# Shaping a minibinder against a bacterial NTF2 family protein

The starting design was a helical minibinder of 93 residues, set against a bacterial protein of the nuclear transport factor 2 family.

Target sequence: MTRAEQVGLAWEKAYMRGDYSSIEELLHPDYICFDHRMGMEVDFEAEKSLVKTVSQFLTLSTLKILYENDDVMVGLVFSKYKEVPPRFMASMITGHFKDGKLFRNEIVREVLDYDPAETRDWNWEDYE

Starting binder: SVEELEESFEEAVEEMADNFKEIEEVSSSPDPSDPEELRELSDRLFDLLIKAHYKYAILAKELKKNPGNKDKLPKAKKEFKFMLALYKAKLKN

Computed backbone of the complex, before any changes:
């Protein structure tokens, strides 16, 4: 399991199981997240607060690692929100490592007009 | 400096108030019947919820730096809870 795959699973535990211990272990002490949709730079405490709120309303797919090396990771993940009809989002995540820890995370999120599971070999029940 | 901390806190409070006002304006309008317009409203409310979480976390951090402003935290928390309740009500529609 690569470092990037560990990061993806750690966020999955946080979102889906309320278990933040894995992601906390992987973060650099000076970790920041930049949310490009909001234009805001936030620390882990702010990001964790958001995750605690939105995790009540979403199912998160597995983060697919598109690229990784010792310094950077790029991944794609999808979310399904409890709405009628459901809301679907795609998130592109760029993570930067420093001293083997996640030092900076940049997130680009976009609302989808379609269900991403319909064009893929998985379904939302696999993650519920 | 104390003055810099007070300015940072006042900025955070003002940003939270602006976000709350926008949510009130959006939520006070009748829900659109057009599915595309309803989707756009839901997207906007979700974005405002995310902004509120970030701004509330910033506000709480600023209160730790300047304890003299701690009597403002209950008001900010009440506004955040109200906004969360509005978003949850929208999810059921």
């Amino acid at each position: 399991m690569t470092r990037a795959e560990q990061v993806g699973l750690a966020w999955e535990k946080a979102y889906m199981r309320g278990d933040y211990s894995s992601i906390e272990e992987l973060l650099h002490p000076d970790y920041i997240c930049f949310d490009h949709r909001m234009g805001m730079e936030v620390d882990f405490e702010a990001e964790k607060s958001l995750v605690k709120t939105v995790s009540q309303f979403l199912t998160l797919s597995t983060l697919k690692i598109l690229y990784e090396n010792d310094d950077v990771m790029v991944g794609l993940v999808f979310s399904k929100y409890k709405e009628v009809p459901p809301r679907f989002m795609a998130s592109m995540i760029t993570g930067h490592f420093k001293d083997g820890k996640l030092f900076r995370n940049e997130i680009v999120r976009e609302v989808l007009d379609y269900d991403p599971a319909e064009t893929r070999d998985w379904n939302w029940e696999d993650y519920e | 400096s104390v003055e810099e901390l007070e300015e940072s806190f006042e900025e955070a409070v003002e940003e939270m108030a602006d976000n709350f006002k926008e949510i009130e304006e959006v939520s006070s309008s009748p829900d659109p019947s057009d599915p595309e317009e309803l989707r756009e409203l839901s997207d906007r409310l979700f974005d405002l919820l995310i902004k509120a979480h970030y701004k509330y976390a910033i506000l709480a951090k600023e209160l730790k730096k300047n304890p003299g402003n701690k009597d403002k935290l209950p008001k900010a928390k009440k506004e955040f809870k109200f906004m969360l309740a509005l978003y949850k009500a929208k999810l059921k529609n």

The binder's second helix made most of the contacts. Its Phe46, Ile50 and Tyr54 lay against largely nonpolar target side chains, while its Asp43, Asp47, Lys61 and Lys64 formed salt bridges. From the third helix, Tyr87, Lys88 and Leu91 gathered around the target's Phe57.

Every structure and binding outcome described here was computed, and none was measured. Each round mutated the current lead, meaning the best binder so far, and was compared with it.

## 1. Tyr54→Lys

Tyr54→Lys ranked lower, and the starting design remained the lead. The tyrosine had hydrogen-bonded to the target's Asp35 and nestled among Met38, Met40, Val42 and Leu50. The lysine variant could not be placed reliably, perhaps because a flexible, charged chain suited that greasy patch poorly.

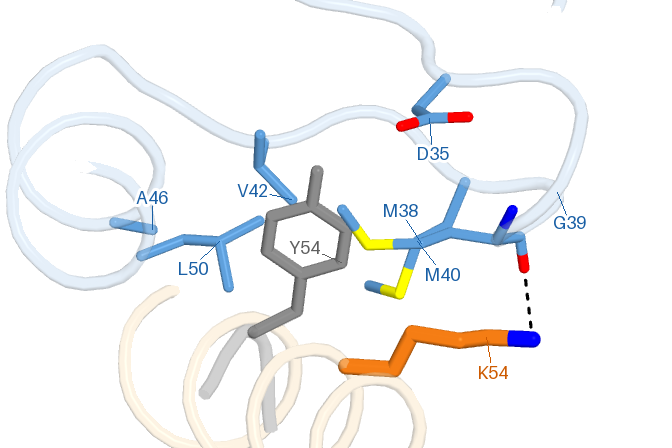
Tyr54→Lys near target Asp35, Met38 and Leu50, with the old side chain gray, the new one orange and target residues blue. Only one of the repeated predictions is pictured each time, with dashes for its possible hydrogen bonds; only those that persist from model to model count as bonds in the text.

## 2. His53→Ala

His53→Ala was predicted to strengthen binding greatly and became the current lead. Histidine had touched Ser49, Leu50 and Thr53 on a target helix, hydrogen-bonding to the last. Alanine kept contact with Thr53 and made a backbone hydrogen bond to Ser49, while binder Phe80 also reached Thr53. The smaller residue probably let the helices settle together.

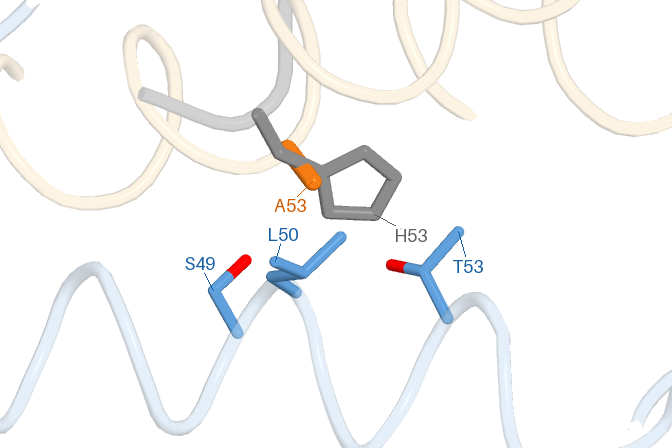
His53→Ala beside target Ser49, Leu50 and Thr53.

## 3. Ser42→Arg/Asp43→Asn

Ser42→Arg/Asp43→Asn ranked higher, and both mutations were carried forward. Arginine gave up serine's hydrogen bonds to target Glu83 and Arg87, but lay along both and bonded to the backbone of Val84. Asparagine replaced a salt bridge to target Arg87 with a hydrogen bond. Neither mutation could be credited alone.

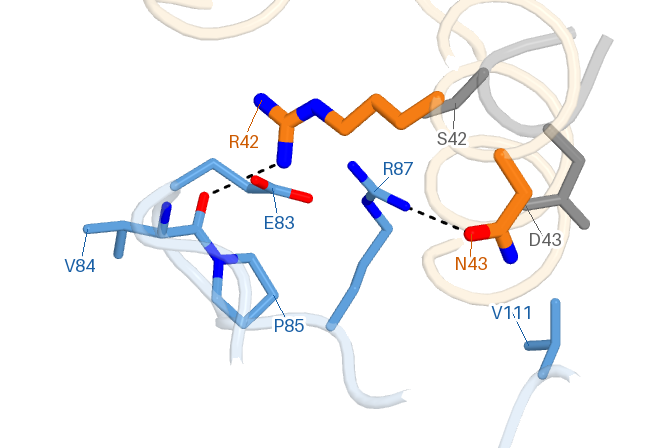
Ser42→Arg/Asp43→Asn with target Glu83, Val84, Arg87 and Val111.

## 4. Lys51→Ala

Lys51→Ala was expected to enhance affinity and joined the lead. Lysine had leaned on the target's Met38, which alanine only grazed. Meanwhile, binder Phe46 recovered contacts with target Arg87 and Met89 that had lapsed in the previous round. Trimming this side chain may have helped the whole helix seat itself.

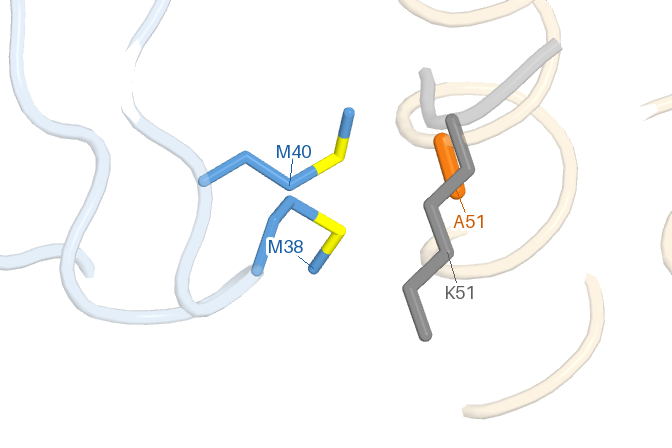
Lys51→Ala next to target Met38 and Met40.

## 5. Arg42→His/Leu91→Arg

Arg42→His/Leu91→Arg was inferior by the score and was dropped. Histidine touched target Glu83 but lacked arginine's hydrogen bonds to Val84 and Arg87. The new Arg91 kept leucine's partners and added bonds to the target backbone at Lys82 and Val84. Binder Phe46, however, slipped off target Arg87 and Met89, which may have outweighed those gains.

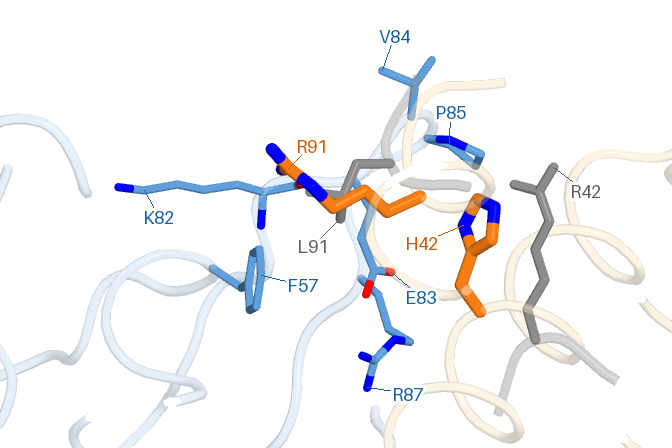
Arg42→His/Leu91→Arg among target Phe57, Lys82, Glu83, Val84 and Arg87.

## 6. Ile58→Phe

Ile58→Phe ranked about level with the current lead, which was retained. Isoleucine had only brushed the target's Met40 and Ala46, whereas the ring rested against both and against Val42. Extra nonpolar contact here brought no evident benefit.

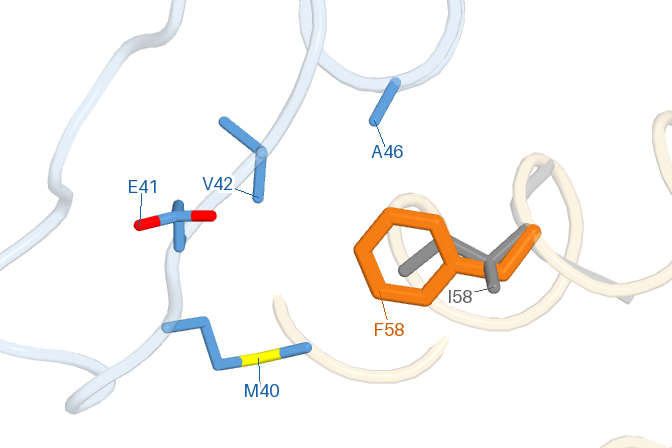
Ile58→Phe facing target Met40, Val42 and Ala46.

## 7. Lys61→Gln

With Lys61→Gln, the design was less likely to bind, by the model, and the lead stood. A salt bridge to Asp43 in a target loop became a neutral hydrogen bond, and binder Phe80 lost touch with target Thr53. The positive charge seemed to matter beside this acidic stretch.

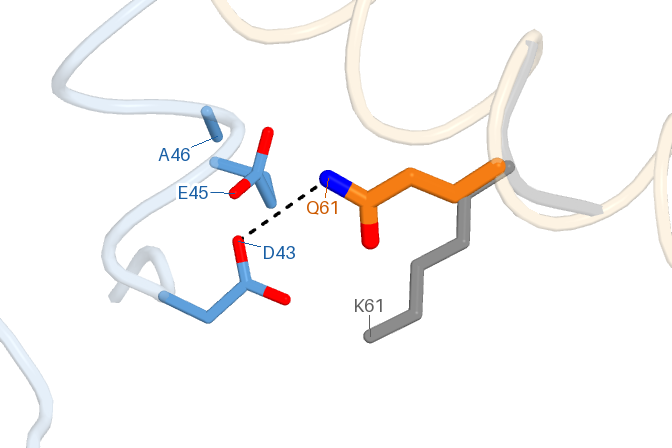
Lys61→Gln near target Asp43, Glu45 and Ala46.

## 8. Leu91→Lys

Leu91→Lys was predicted to weaken binding and was set aside. Lysine still met the target's Phe57 and bonded to the backbone of Lys82, but it lost leucine's contact with Glu83. Binder Tyr87 also stopped nestling against that glutamate. A compact, nonpolar side chain apparently fitted this corner better.

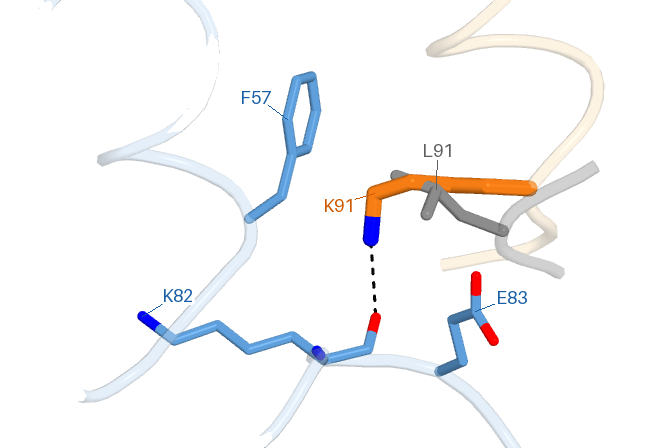
Leu91→Lys with target Phe57, Lys82 and Glu83.

## 9. Phe46→Met

Phe46→Met ranked below the current lead and was not kept. Phenylalanine had spanned Tyr81, Arg87 and Met89 on the target's strands, and methionine reached only the first two. A flexible chain probably covered this surface less well than a flat ring.

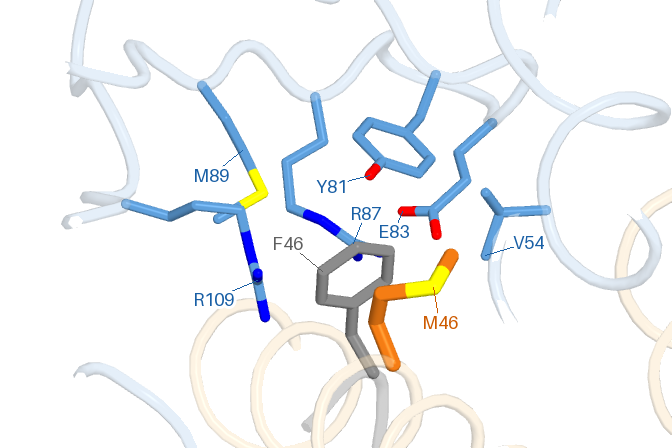
Phe46→Met against target Tyr81, Arg87 and Met89.

## 10. Phe46→Trp

Phe46→Trp was expected to reduce affinity, so phenylalanine stayed. Tryptophan hydrogen-bonded to target Tyr81 and touched Val54, Phe57 and Leu58, but it left Arg87 and Met89. Both replacements thus lost the target's Met89, suggesting that the particular fit of the ring mattered more than bulk.

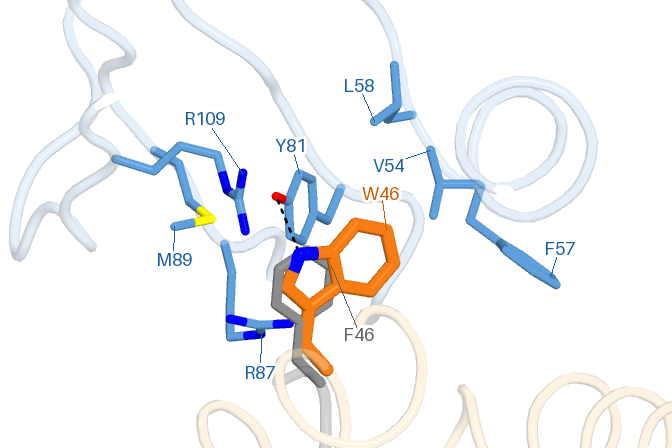
Phe46→Trp among target Val54, Phe57, Leu58, Tyr81 and Met89.

## 11. Asp47→Trp

By the score, Asp47→Trp was far inferior, and it was discarded. Tryptophan spread over target Arg37, Met89, Arg109 and Val111, but could not form aspartate's salt bridge to Arg37. Binder Ala53 also lost its backbone bond to target Ser49, so the large ring may have displaced the helix as well as removing a useful charge.

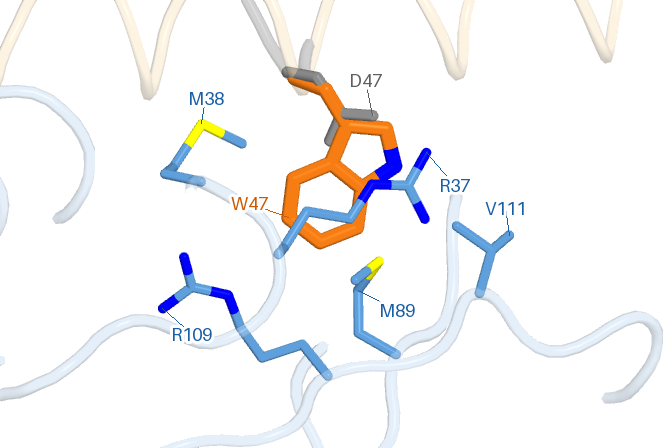
Asp47→Trp beside target Arg37, Met89, Arg109 and Val111.

## 12. Asn43→Asp/Tyr54→Val

Asn43→Asp/Tyr54→Val ranked much lower and left the lead unchanged. Aspartate formed salt bridges with target Arg37 and Arg87. Valine still touched target Met38, Val42 and Leu50, but lost Met40, Ala46 and the hydrogen bond to Asp35. Losing the tyrosine was a plausible cause, although the pairing left that unproven.

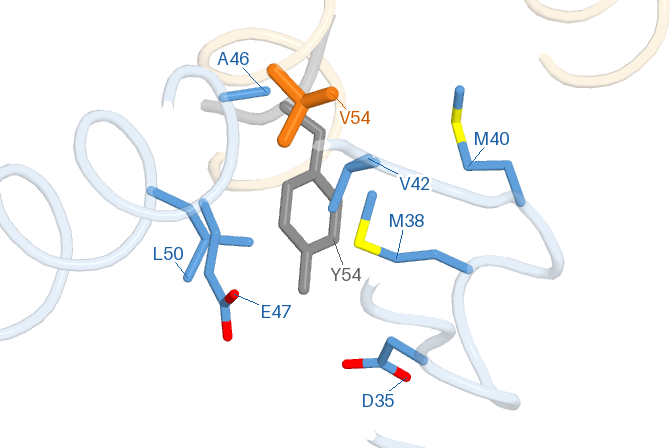
Tyr54→Val with target Asp35, Met38, Met40, Val42 and Leu50.

## 13. Ala51→Lys/Lys55→Ala

Ala51→Lys/Lys55→Ala made binding less likely, by the model, and neither mutation was kept. The restored lysine only skimmed target Met38, as alanine had, and position 55 lost its faint contact with Met40. These small shifts explained little, though the result agreed with the earlier preference for alanine at binder position 51.

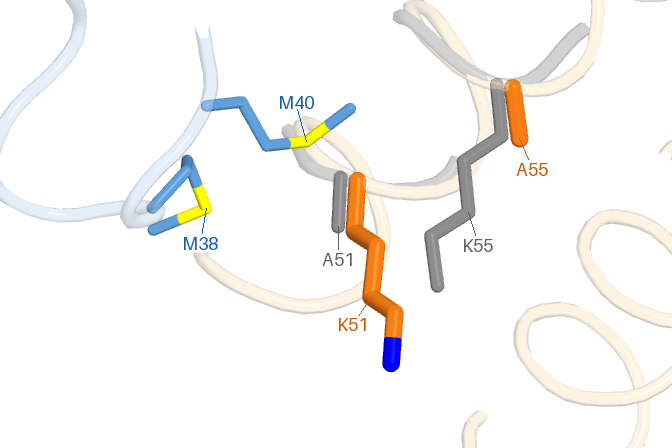
Ala51→Lys/Lys55→Ala near target Met38 and Met40.

## 14. Asp47→Gly/Tyr87→Glu

Asp47→Gly/Tyr87→Glu was predicted to weaken binding severely and went no further. No dependable arrangement of the complex emerged. Glycine removed the charge that had paired with target Arg37 and may have loosened the helix. Glutamate put an acid where tyrosine had met target Phe57 and the acidic Glu83. Either could have been responsible.

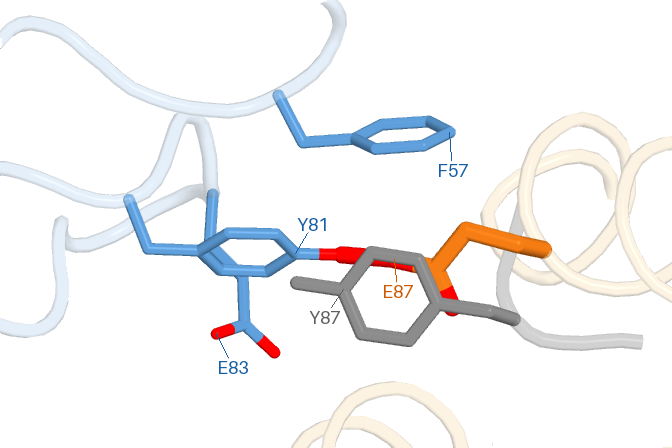
Tyr87→Glu by target Phe57, Tyr81 and Glu83.

## 15. Ala57→Ile

Ala57→Ile ranked far below the current lead, which held its place. Isoleucine kept alanine's contact with target Ala46 and added Ser49. One turn away, however, binder Ala53 lost its hold on target Ser49 and Thr53, and binder Leu49 also left Thr53. The branched side chain probably wedged the helices apart.

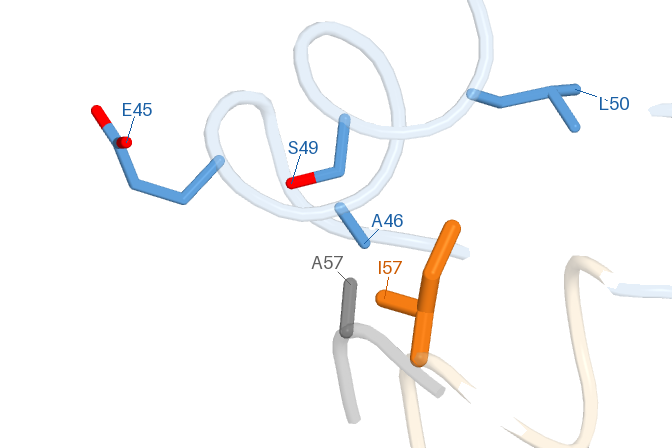
Ala57→Ile opposite target Ala46 and Ser49.

## 16. Phe46→Arg/Tyr54→Leu

For Phe46→Arg/Tyr54→Leu, affinity was expected to fall sharply, and the pair was rejected. The binder's position became too uncertain to assign contacts. Arginine introduced a positive charge where phenylalanine had met target Arg87, and leucine could not hydrogen-bond to target Asp35. With both rings gone, their separate costs were unknown.

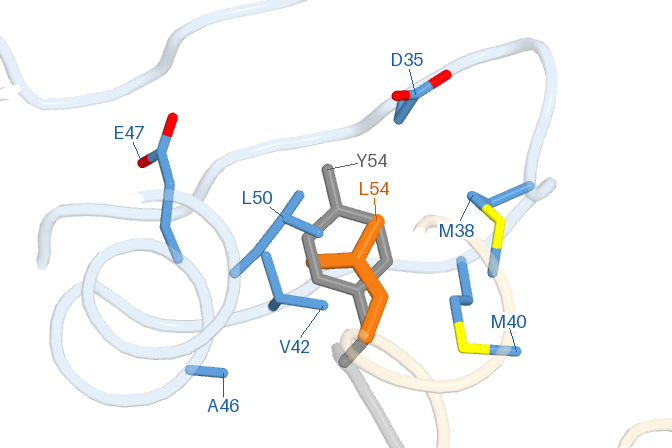
Tyr54→Leu amid target Asp35, Met38, Met40, Val42 and Leu50.

## 17. Ala51→Val/Phe80→Arg

Ala51→Val/Phe80→Arg proved inferior by the score and was not adopted. Valine made fuller contact with target Met38 and Met40. Arginine hardly reached target Thr53, where phenylalanine had rested, and binder Leu84 came away from target Phe57. Either crowding at position 51 or a looser third helix might have been the cause.

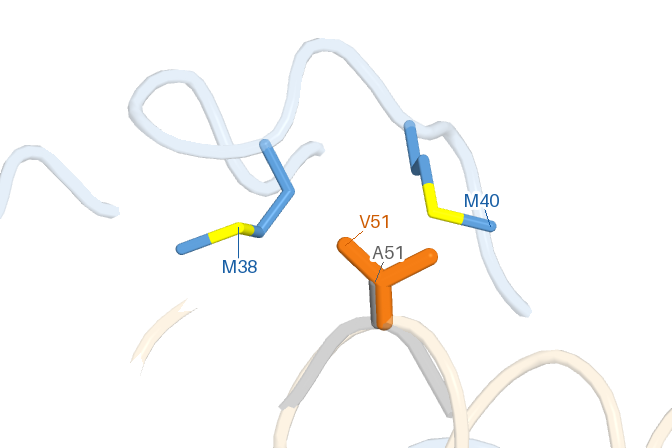
Ala51→Val alongside target Met38 and Met40.

## 18. Tyr87→Phe

Tyr87→Phe ranked lower, and the lead kept its tyrosine. The ring remained against target Phe57, but both its contact and its hydrogen bond with Glu83 disappeared. Since only a hydroxyl had been removed, that polar link appeared to be useful.

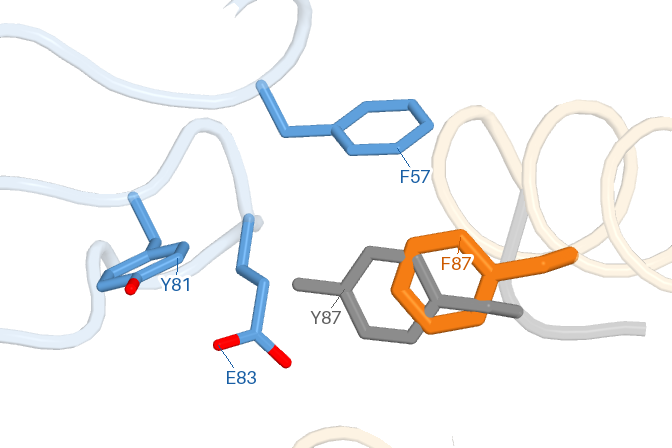
Tyr87→Phe next to target Phe57 and Glu83.

## 19. Leu91→Tyr

Leu91→Tyr was predicted to weaken binding and did not replace the lead. Tyrosine lost leucine's contact with target Phe57 and scarcely met Glu83, while binder Phe46 left target Arg87 and Met89. As with lysine and arginine here, a longer side chain seemed to unsettle contacts elsewhere.

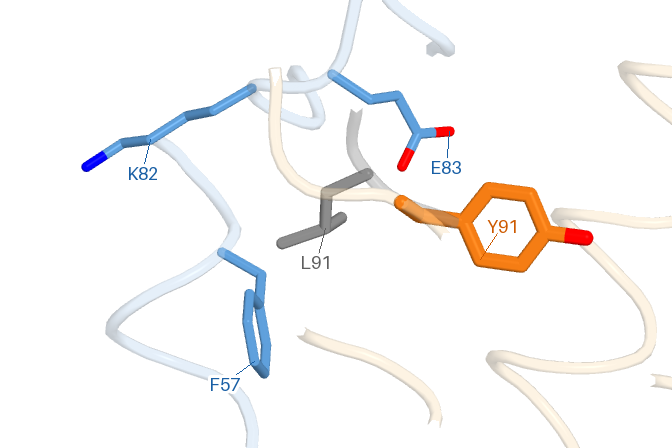
Leu91→Tyr near target Phe57, Lys82 and Glu83.

## The final design and what the target favored

The best design overall was the lead established in round 4, carrying Ser42→Arg/Asp43→Asn/Lys51→Ala/His53→Ala. It ranked far higher than the start, and its interface was predicted with confidence.

Final binder: SVEELEESFEEAVEEMADNFKEIEEVSSSPDPSDPEELRELRNRLFDLLIAAAYKYAILAKELKKNPGNKDKLPKAKKEFKFMLALYKAKLKN

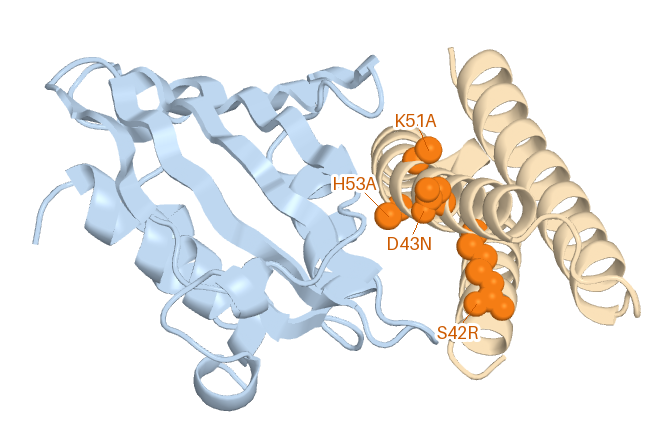
The final complex, with the target pale blue, the binder pale orange and the side chains that differ from the start as orange spheres.

The predictions favored two aromatic anchors on the binder's second helix: Phe46 across target Tyr81, Arg87 and Met89, and Tyr54 in the nonpolar patch beside target Asp35. They favored alanine at binder positions 53 and 57, facing the target helix, and at 51, beside target Met38.

Around that core, the preferred charges were binder Asp47 opposite target Arg37 and binder Lys61 opposite target Asp43. Binder Arg42 and Asn43, favored as a pair, supplied hydrogen bonds to target Val84 and Arg87. On the third helix, the model preferred Tyr87 with its hydroxyl and a compact Leu91, both against target Phe57 and Glu83.

The predictions argued against replacing either anchor, removing the paired charges, or putting bulk where the helices met, even when the new side chain made more contacts of its own.